# Designing a minibinder against a putative pterin-4-alpha-carbinolamine dehydratase

The target is a putative pterin-4-alpha-carbinolamine dehydratase from the Parcubacteria group.

Target sequence: MNKPKILTKEEIESGLKNLPGWAYVEDPSTSLGTGKISKEYKFKDFLNAFNFISTLVSYFEEMDHHPDMHIYYNRVVFELQRFDIGGKVTDRDLTVAEEIEKHYSSL

Starting binder: GKSYRWLTKKELKELIEELSKNKDVRISLKPQEKDKDGRRPYALTVTIKNENGEEEVFYFYLYFFDQ

This is the structural model for those sequences.
């Protein structure tokens, strides 16, 4: 059984050193260390952006970990956190971000 | 009030093709809880600008996979 570990800000920032372009976005409305990690990816057009998401959905199901996704025509923003524990970033968020990066790099 | 419309696989394909022609399109995709059949719907929110420059928002549910 592998439960996600809630990360401190320092642990998040350390993990992000290996994830170029991913950033920790803190929730300024709380003092409780809530937030998300996020990155924008660019594509040639809308169809490529949407198709990229489609190729990842089965992985998100396998990991039981689902990003919020926003498409701005040819750009996709992925946002990762554990919403069910009040919006904390965990080691599984970093794992999923790494897989998204691997998929994008293989295009 | 707002009303979600379920998309078939064919309707989703047609919607995506139509949206590909509009560079102002914005989409949110948010996973929902699995239904009783074990399938996970996604809430699809589509925002586009109409002829007057005003945003119009459309709400859909979809499944990415047939099952």
């Amino acid at each position: 059984m592998n439960k996600p570990k809630i990360l401190t800000k320092e642990e998040i920032e350390s993990g992000l050193k290996n994830l170029p372009g991913w950033a920790y976005v803190e929730d300024p409305s709380t003092s409780l260390g809530t937030g998300k990690i996020s990155k924008e990816y660019k594509f040639k057009d809308f169809l490529n952006a949407f198709n990229f998401i489609s190729t990842l959905v089965s992985y998100f199901e396998e990991m039981d970990h689902h990003p919020d996704m926003h498409i701005y025509y040819n750009r996709v923003v992925f946002e990762l956190q554990r919403f069910d524990i009040g919006g904390k970033v965990t080691d599984r968020d970093l794992t999923v971000a790494e897989e998204i990066e691997k998929h994008y790099s293989s295009l | 009030g707002k009303s979600y419309r379920w998309l078939t696989k064919k309707e989703l394909k047609e919607l995506i093709e139509e949206l590909s022609k509009n560079k102002d399109v914005r989409i949110s995709l948010k996973p929902q809880e699995k239904d009783k059949d074990g399938r996970r719907p996604y809430a699809l929110t589509v925002t586009i600008k109409n002829e007057n420059g005003e945003e119009e928002v459309f709400y859909f549910y979809l499944y990415f996979f047939d099952q």

All structures and effects described here are model predictions that have not been checked by experiment.

## The binder's first helix and the strand after it

S20L, in the binder's first helix, is a predicted loss against the starting design, which remains the parent. Serine sits against target F46 and L47 and makes a backbone hydrogen bond to target Y73. Leucine keeps only F46, and binder V25 loses its hold on F46 and Y73, although binder L12 reaches target F50. The larger side chain probably crowds this corner.

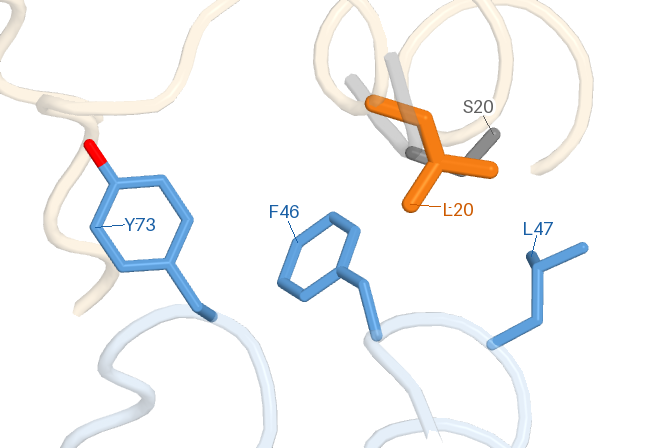
S20L beside target F46, L47 and Y73, with the old side chain gray, the new one orange and target residues blue. Here and below, any dashes link polar atoms that lie close in one sampled model; the text counts only contacts that most of the models share.

R26V, I27K, F64L and F65N together score far below the parent. In the binder's first strand, V26 and K27 keep their predecessors' contacts, but K27 puts a charge beside the nonpolar F46 and I71 of the target. In the binder's tail, L64 loses target S54 and N65 leaves target V57 and S58. Both the charge and the lost aromatic packing may contribute.

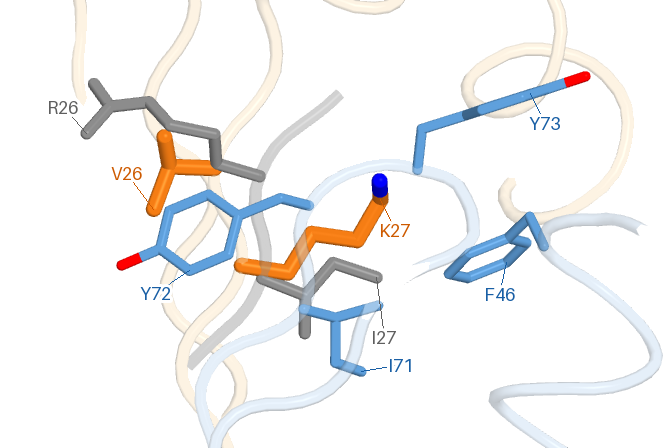
I27K and R26V with target F46, I71, Y72 and Y73.

I16V leaves predicted binding about the same, and the parent stays. Valine still reaches target F46 and F50 from the helix, and binder L12 joins it on F50, perhaps making up for the missing carbon.

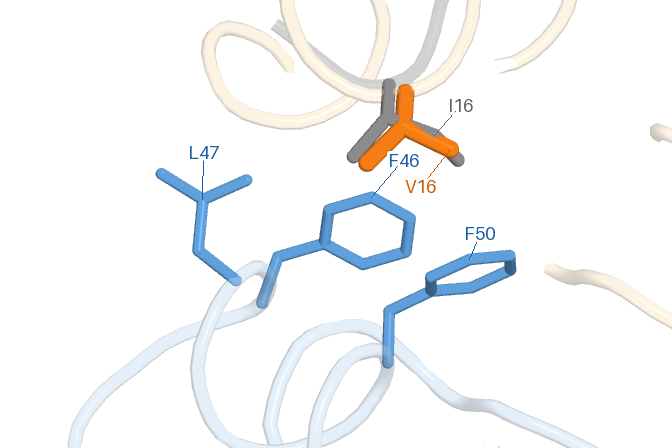
I16V near target F46, L47 and F50.

I16L is more likely to bind, by the model, and becomes the parent. Leucine meets the same target rings, F46 and F50. Binder L29 now also reaches F50, while binder S28 loses its hydrogen bond to target H70. Leucine branches farther from the backbone than isoleucine and suits helices well, which may let this nonpolar cluster fit more closely.

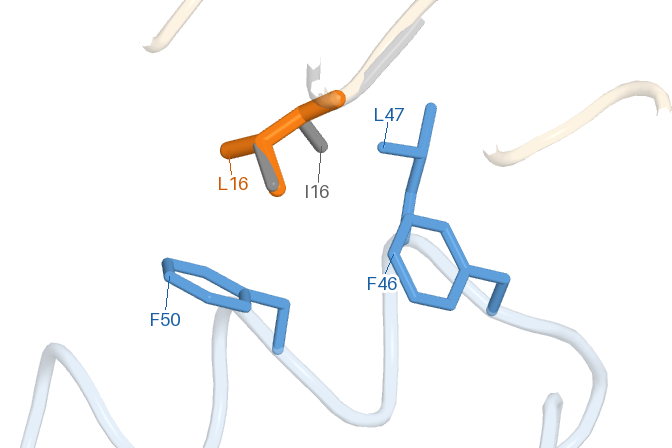
I16L near target F46, L47 and F50.

I27L, P31L, K34E and F64V score level with the parent and are not kept. L27 adds target F50 to its contacts, and L31 stays on target H66. The loop residue E34 gives up the lysine's salt bridge to target E61, and V64 leaves the target helix. Binder L12 reaches F50, while binder Y42 replaces R40 against H66, so gains and losses may cancel.

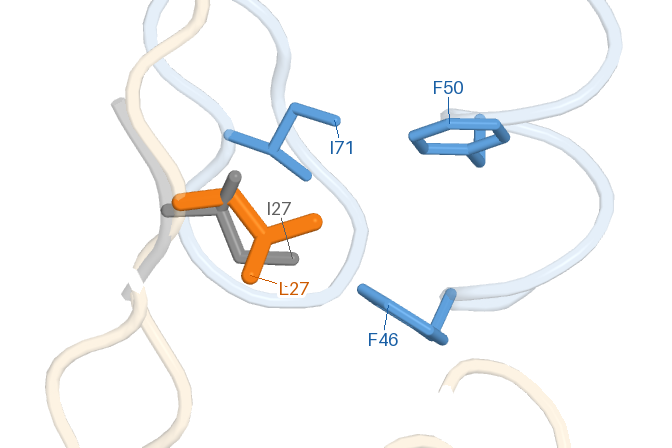
I27L with target F46, F50 and I71.

S20A makes no real predicted difference, so serine stays. Alanine keeps target F46 and L47 and the backbone bond to Y73, suggesting that small size matters more here than the hydroxyl.

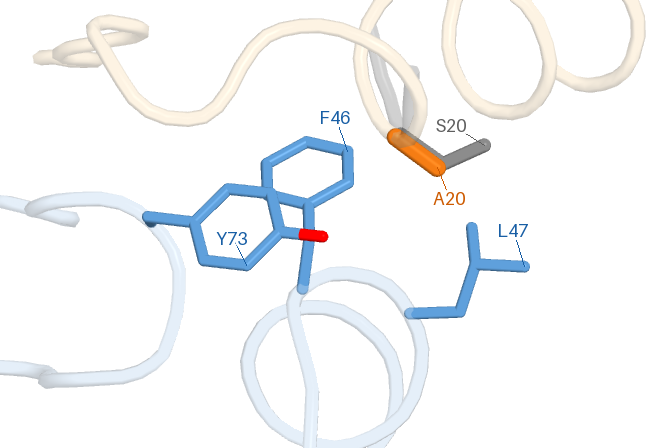
S20A beside target F46, L47 and Y73.

The mutant with I27V, K30V, K34R and E55D also ties with the parent and is set aside. V27 preserves the packing on target F46 and I71 and the backbone pairing with I71. R34 retains the salt bridge to target E61, V30 loses target D68, and position 55 has no lasting target contact either way.

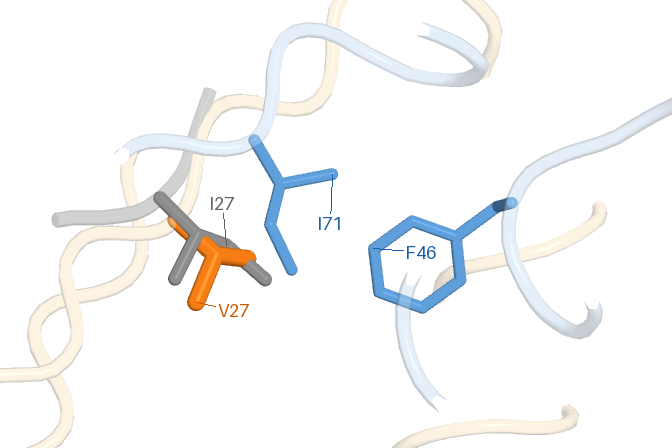
I27V against target F46 and I71.

E14R leaves the prediction essentially unchanged and is not adopted. Neither side chain at this helix position holds on to the target, which probably explains why reversing the charge matters so little.

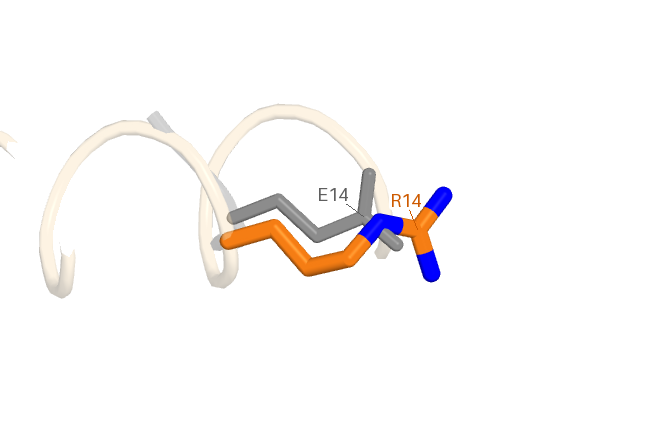
E14R, with no target residue close enough to be drawn.

## The binder's loops and the target's edge strand

With S20T, K34A, R40Q and Q67F, predicted binding is weaker. T20 only grazes target F46 and Y73, and binder V25 comes away from both, much as with S20L. A34 and Q40 remove the salt bridges to target E61 and D64, though Q40 still lies against H66. A new contact between F67 and target F50 apparently cannot compensate.

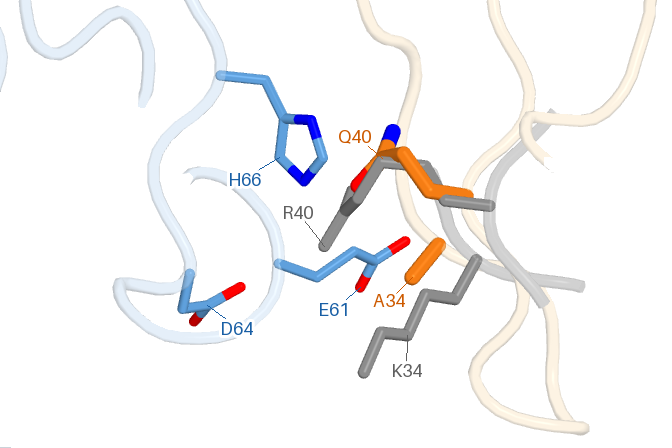
R40Q and K34A near target E61, D64 and H66.

N22T, K23S, I27R and F65L score below the parent. The loop residues T22 and S23 have no hold on target Y73. R27 keeps its backbone pairing with target I71 but trades F46 for Y72, and L65 leaves target V57 and S58. The binder shifts, with L16 losing target F50 and L19 losing F46. As with lysine, a charge at 27 may be unwelcome, though this mutant also changes F65.

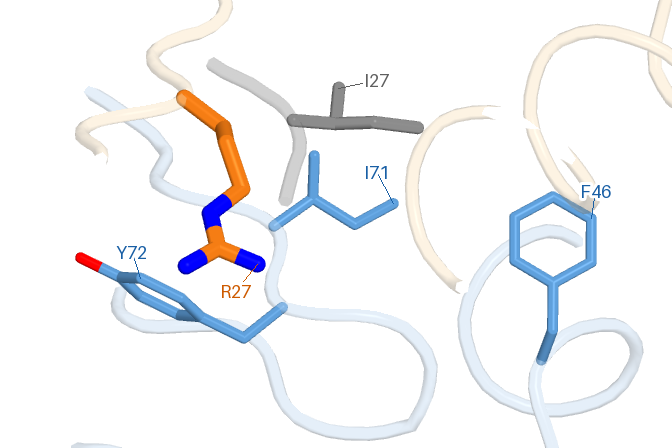
I27R with target F46, I71 and Y72.

K23F, R26E, Y42S and Q67R bring a large predicted loss. In the parent, K23 lies against target Y73, R26 against Y72 and Y42 against M69, while Q67 has no lasting contact. The model cannot place this mutant reliably, so its contacts offer no explanation.

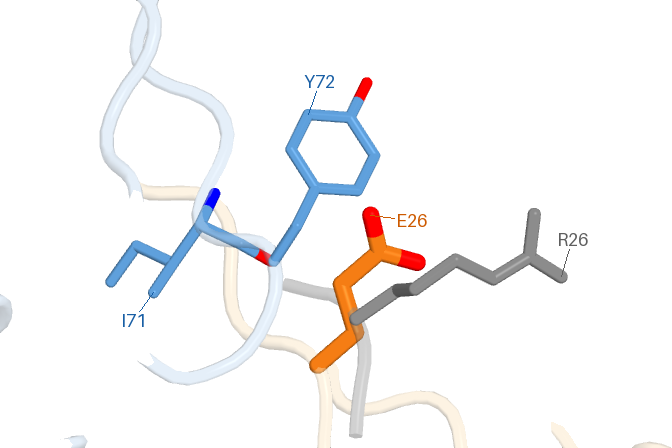
R26E near target I71 and Y72, with the mutant laid onto the parent's pose.

V25P, I27V, K30L and L62F give a predicted gain, and all four pass into the new parent. P25 keeps target F46 and Y73, including the backbone bond to Y73, which proline can accept through its carbonyl. V27 and L30 retain the earlier contacts, and F62 brushes target F50. Binder S28 regains target H70, while S20 and K23 loosen from Y73. Proline might stiffen the entry to the strand, but the contacts change little and no single swap can be credited.

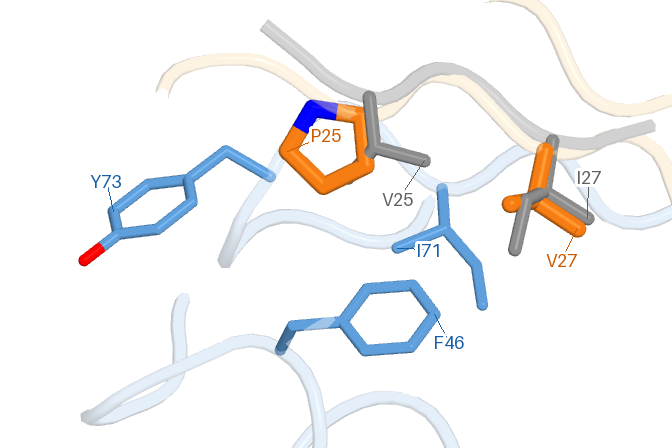
V25P and I27V with target F46, I71 and Y73.

L19E, S20G, R26K and Y42F make the binder far less likely to bind, by the model. E19 sets a carboxylate against target F46 where leucine offered a nonpolar surface. G20 loses target L47 and may destabilize the helix. K26 stays on target Y72, and F42 lies more fully against V57 and H66, so the helix swaps are the likelier culprits.

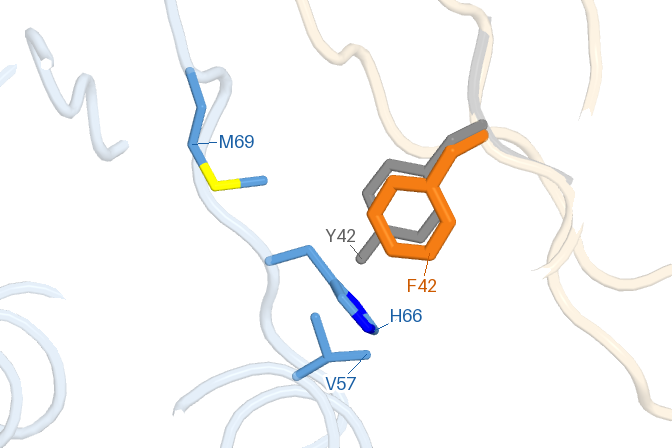
Y42F near target V57, H66 and M69.

S20A, on this newer parent, scores about the same and is not kept. Alanine touches target L47 just as serine does, again suggesting that the hydroxyl is dispensable.

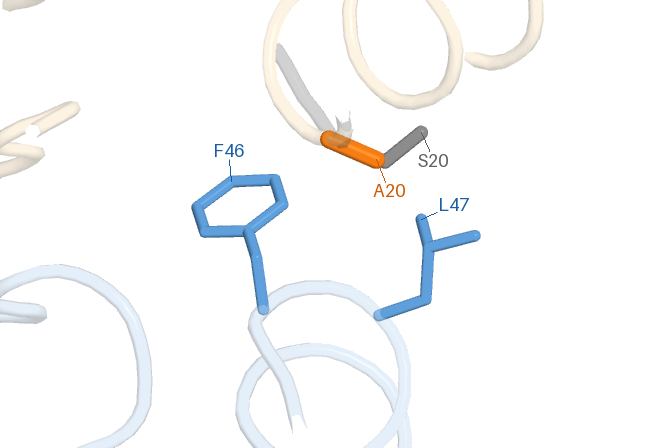
S20A beside target F46 and L47.

Predicted binding is much weaker with S20M, V27L, S28N and Y42T. The swaps alter residues that meet target L47 (S20), F46 and I71 (V27) and H70 (S28), and remove a ring that skims V57, H66 and M69 (Y42). No reliable complex emerges. Crowding by M20 would fit the S20L result, but the cause remains open.

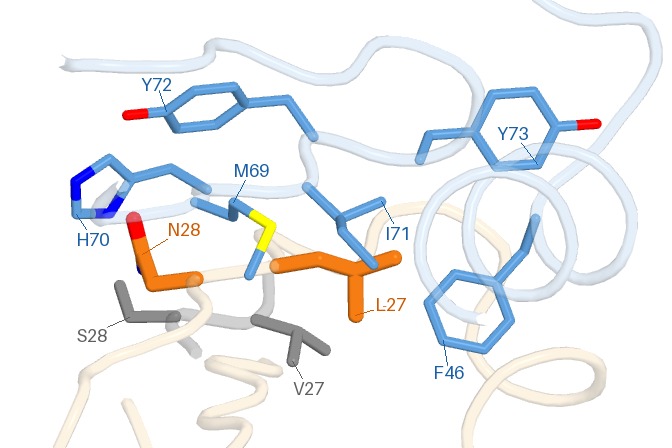
V27L and S28N near target F46, M69, H70, I71, Y72 and Y73, with the mutant laid onto the parent's pose.

## The target's helix face and acidic patch

F64K is a predicted loss. The phenylalanine in the binder's tail covers target F50, S54 and V57, whereas lysine finds no steady partner. Binder F65 moves onto target F50 and I53 but leaves S58. This largely nonpolar surface seems to suit a ring better than a charge, although valine was tolerated at 64 alongside other swaps.

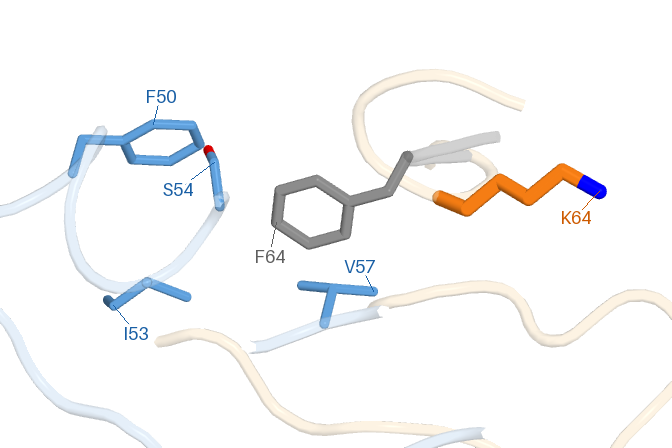
F64K beside target F50, I53, S54 and V57.

L16A, N22W, K23Q and P31N fall far below the parent in the prediction. A16 keeps target F46 but cannot reach F50, and binder P25 and L29 lose F46 and F50 respectively. W22 only skims target Y73, Q23 leaves it, and N31 loses target P67. Thinner packing around the two target rings is a plausible cause, though it is not isolated.

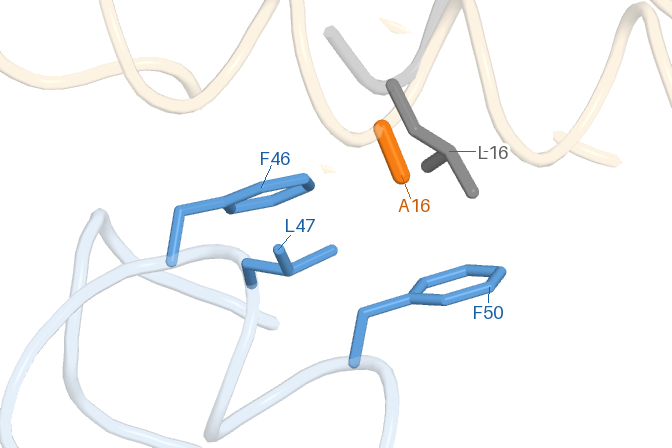
L16A near target F46, L47 and F50.

R40E is less likely to bind, by the model. Arginine in this binder loop forms salt bridges to target E61 and D64. Glutamate still hydrogen-bonds to target H66, but loses the bridges and brings a negative charge close to D64. Attraction turning into repulsion is the likely explanation.

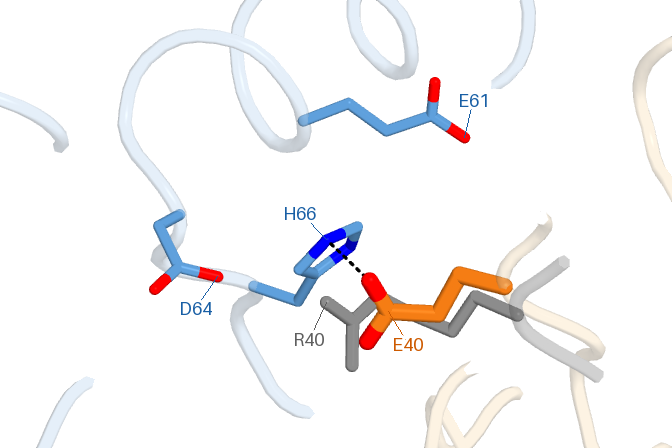
R40E with target E61, D64 and H66.

R26E, L29K, L30M and K34R produce a large predicted loss. K29 keeps the backbone pairing with target M69 but gives up leucine's packing on F50, I53 and M69. E26 leaves target Y72, M30 leaves D68, and binder V27 loses its packing on I71. R34 forms a salt bridge to target E61, but the strand's lost side-chain contacts appear to outweigh it.

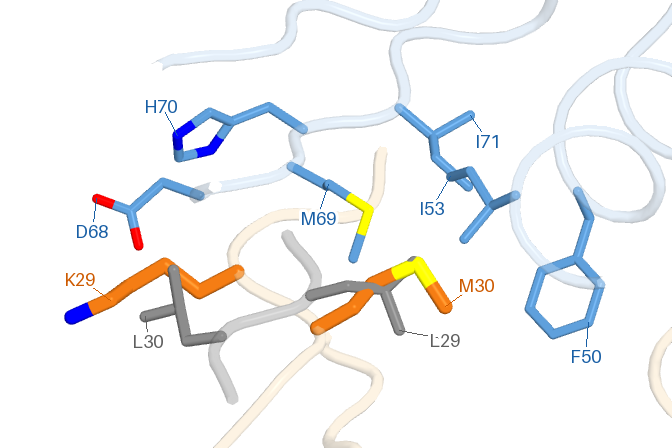
L29K and L30M near target F50, I53, D68, M69, H70 and I71.

## What this target wants from a binder

The best design carries I16L, V25P, I27V, K30L and L62F. Its interface is modelled with confidence, and it scores far above the start.

Final binder: GKSYRWLTKKELKELLEELSKNKDPRVSLLPQEKDKDGRRPYALTVTIKNENGEEEVFYFYFYFFDQ

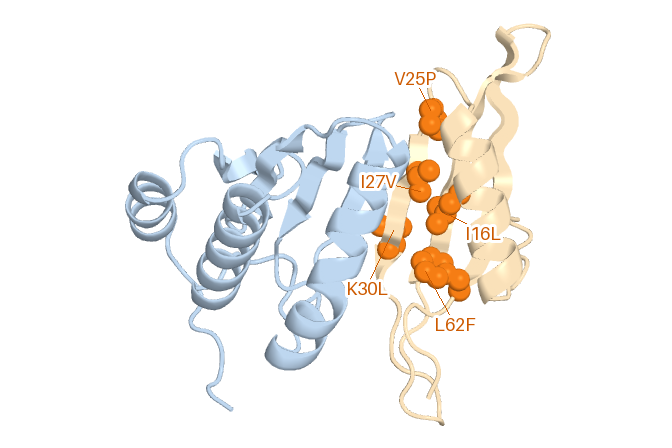
The final complex, with the target pale blue, the binder pale orange and side chains that differ from the start as orange spheres.

The predictions favor a binder strand whose backbone, at positions 25, 27 and 29, pairs with target Y73, I71 and M69. Nonpolar side chains there, joined by L16 and L19 from the helix, cover target F46, F50 and I53. Leucine is the best residue tried at 16, and valine, isoleucine and leucine all appear acceptable at 27. Position 20 suits a small residue, serine or alanine.

Around this core, the model favors a positive R40 facing target E61 and D64, and nonpolar cover for the target helix, supplied here by F64 and F65. R26 and Y42 are worth keeping, with the caveat that they were only changed alongside other residues.

The swaps to avoid, by the model, are bulk at 20, a negative charge at 40 and lysine at 64. Evidence from combined mutants also argues against alanine at 16, glycine at 20 and charges at 19, 27 or 29.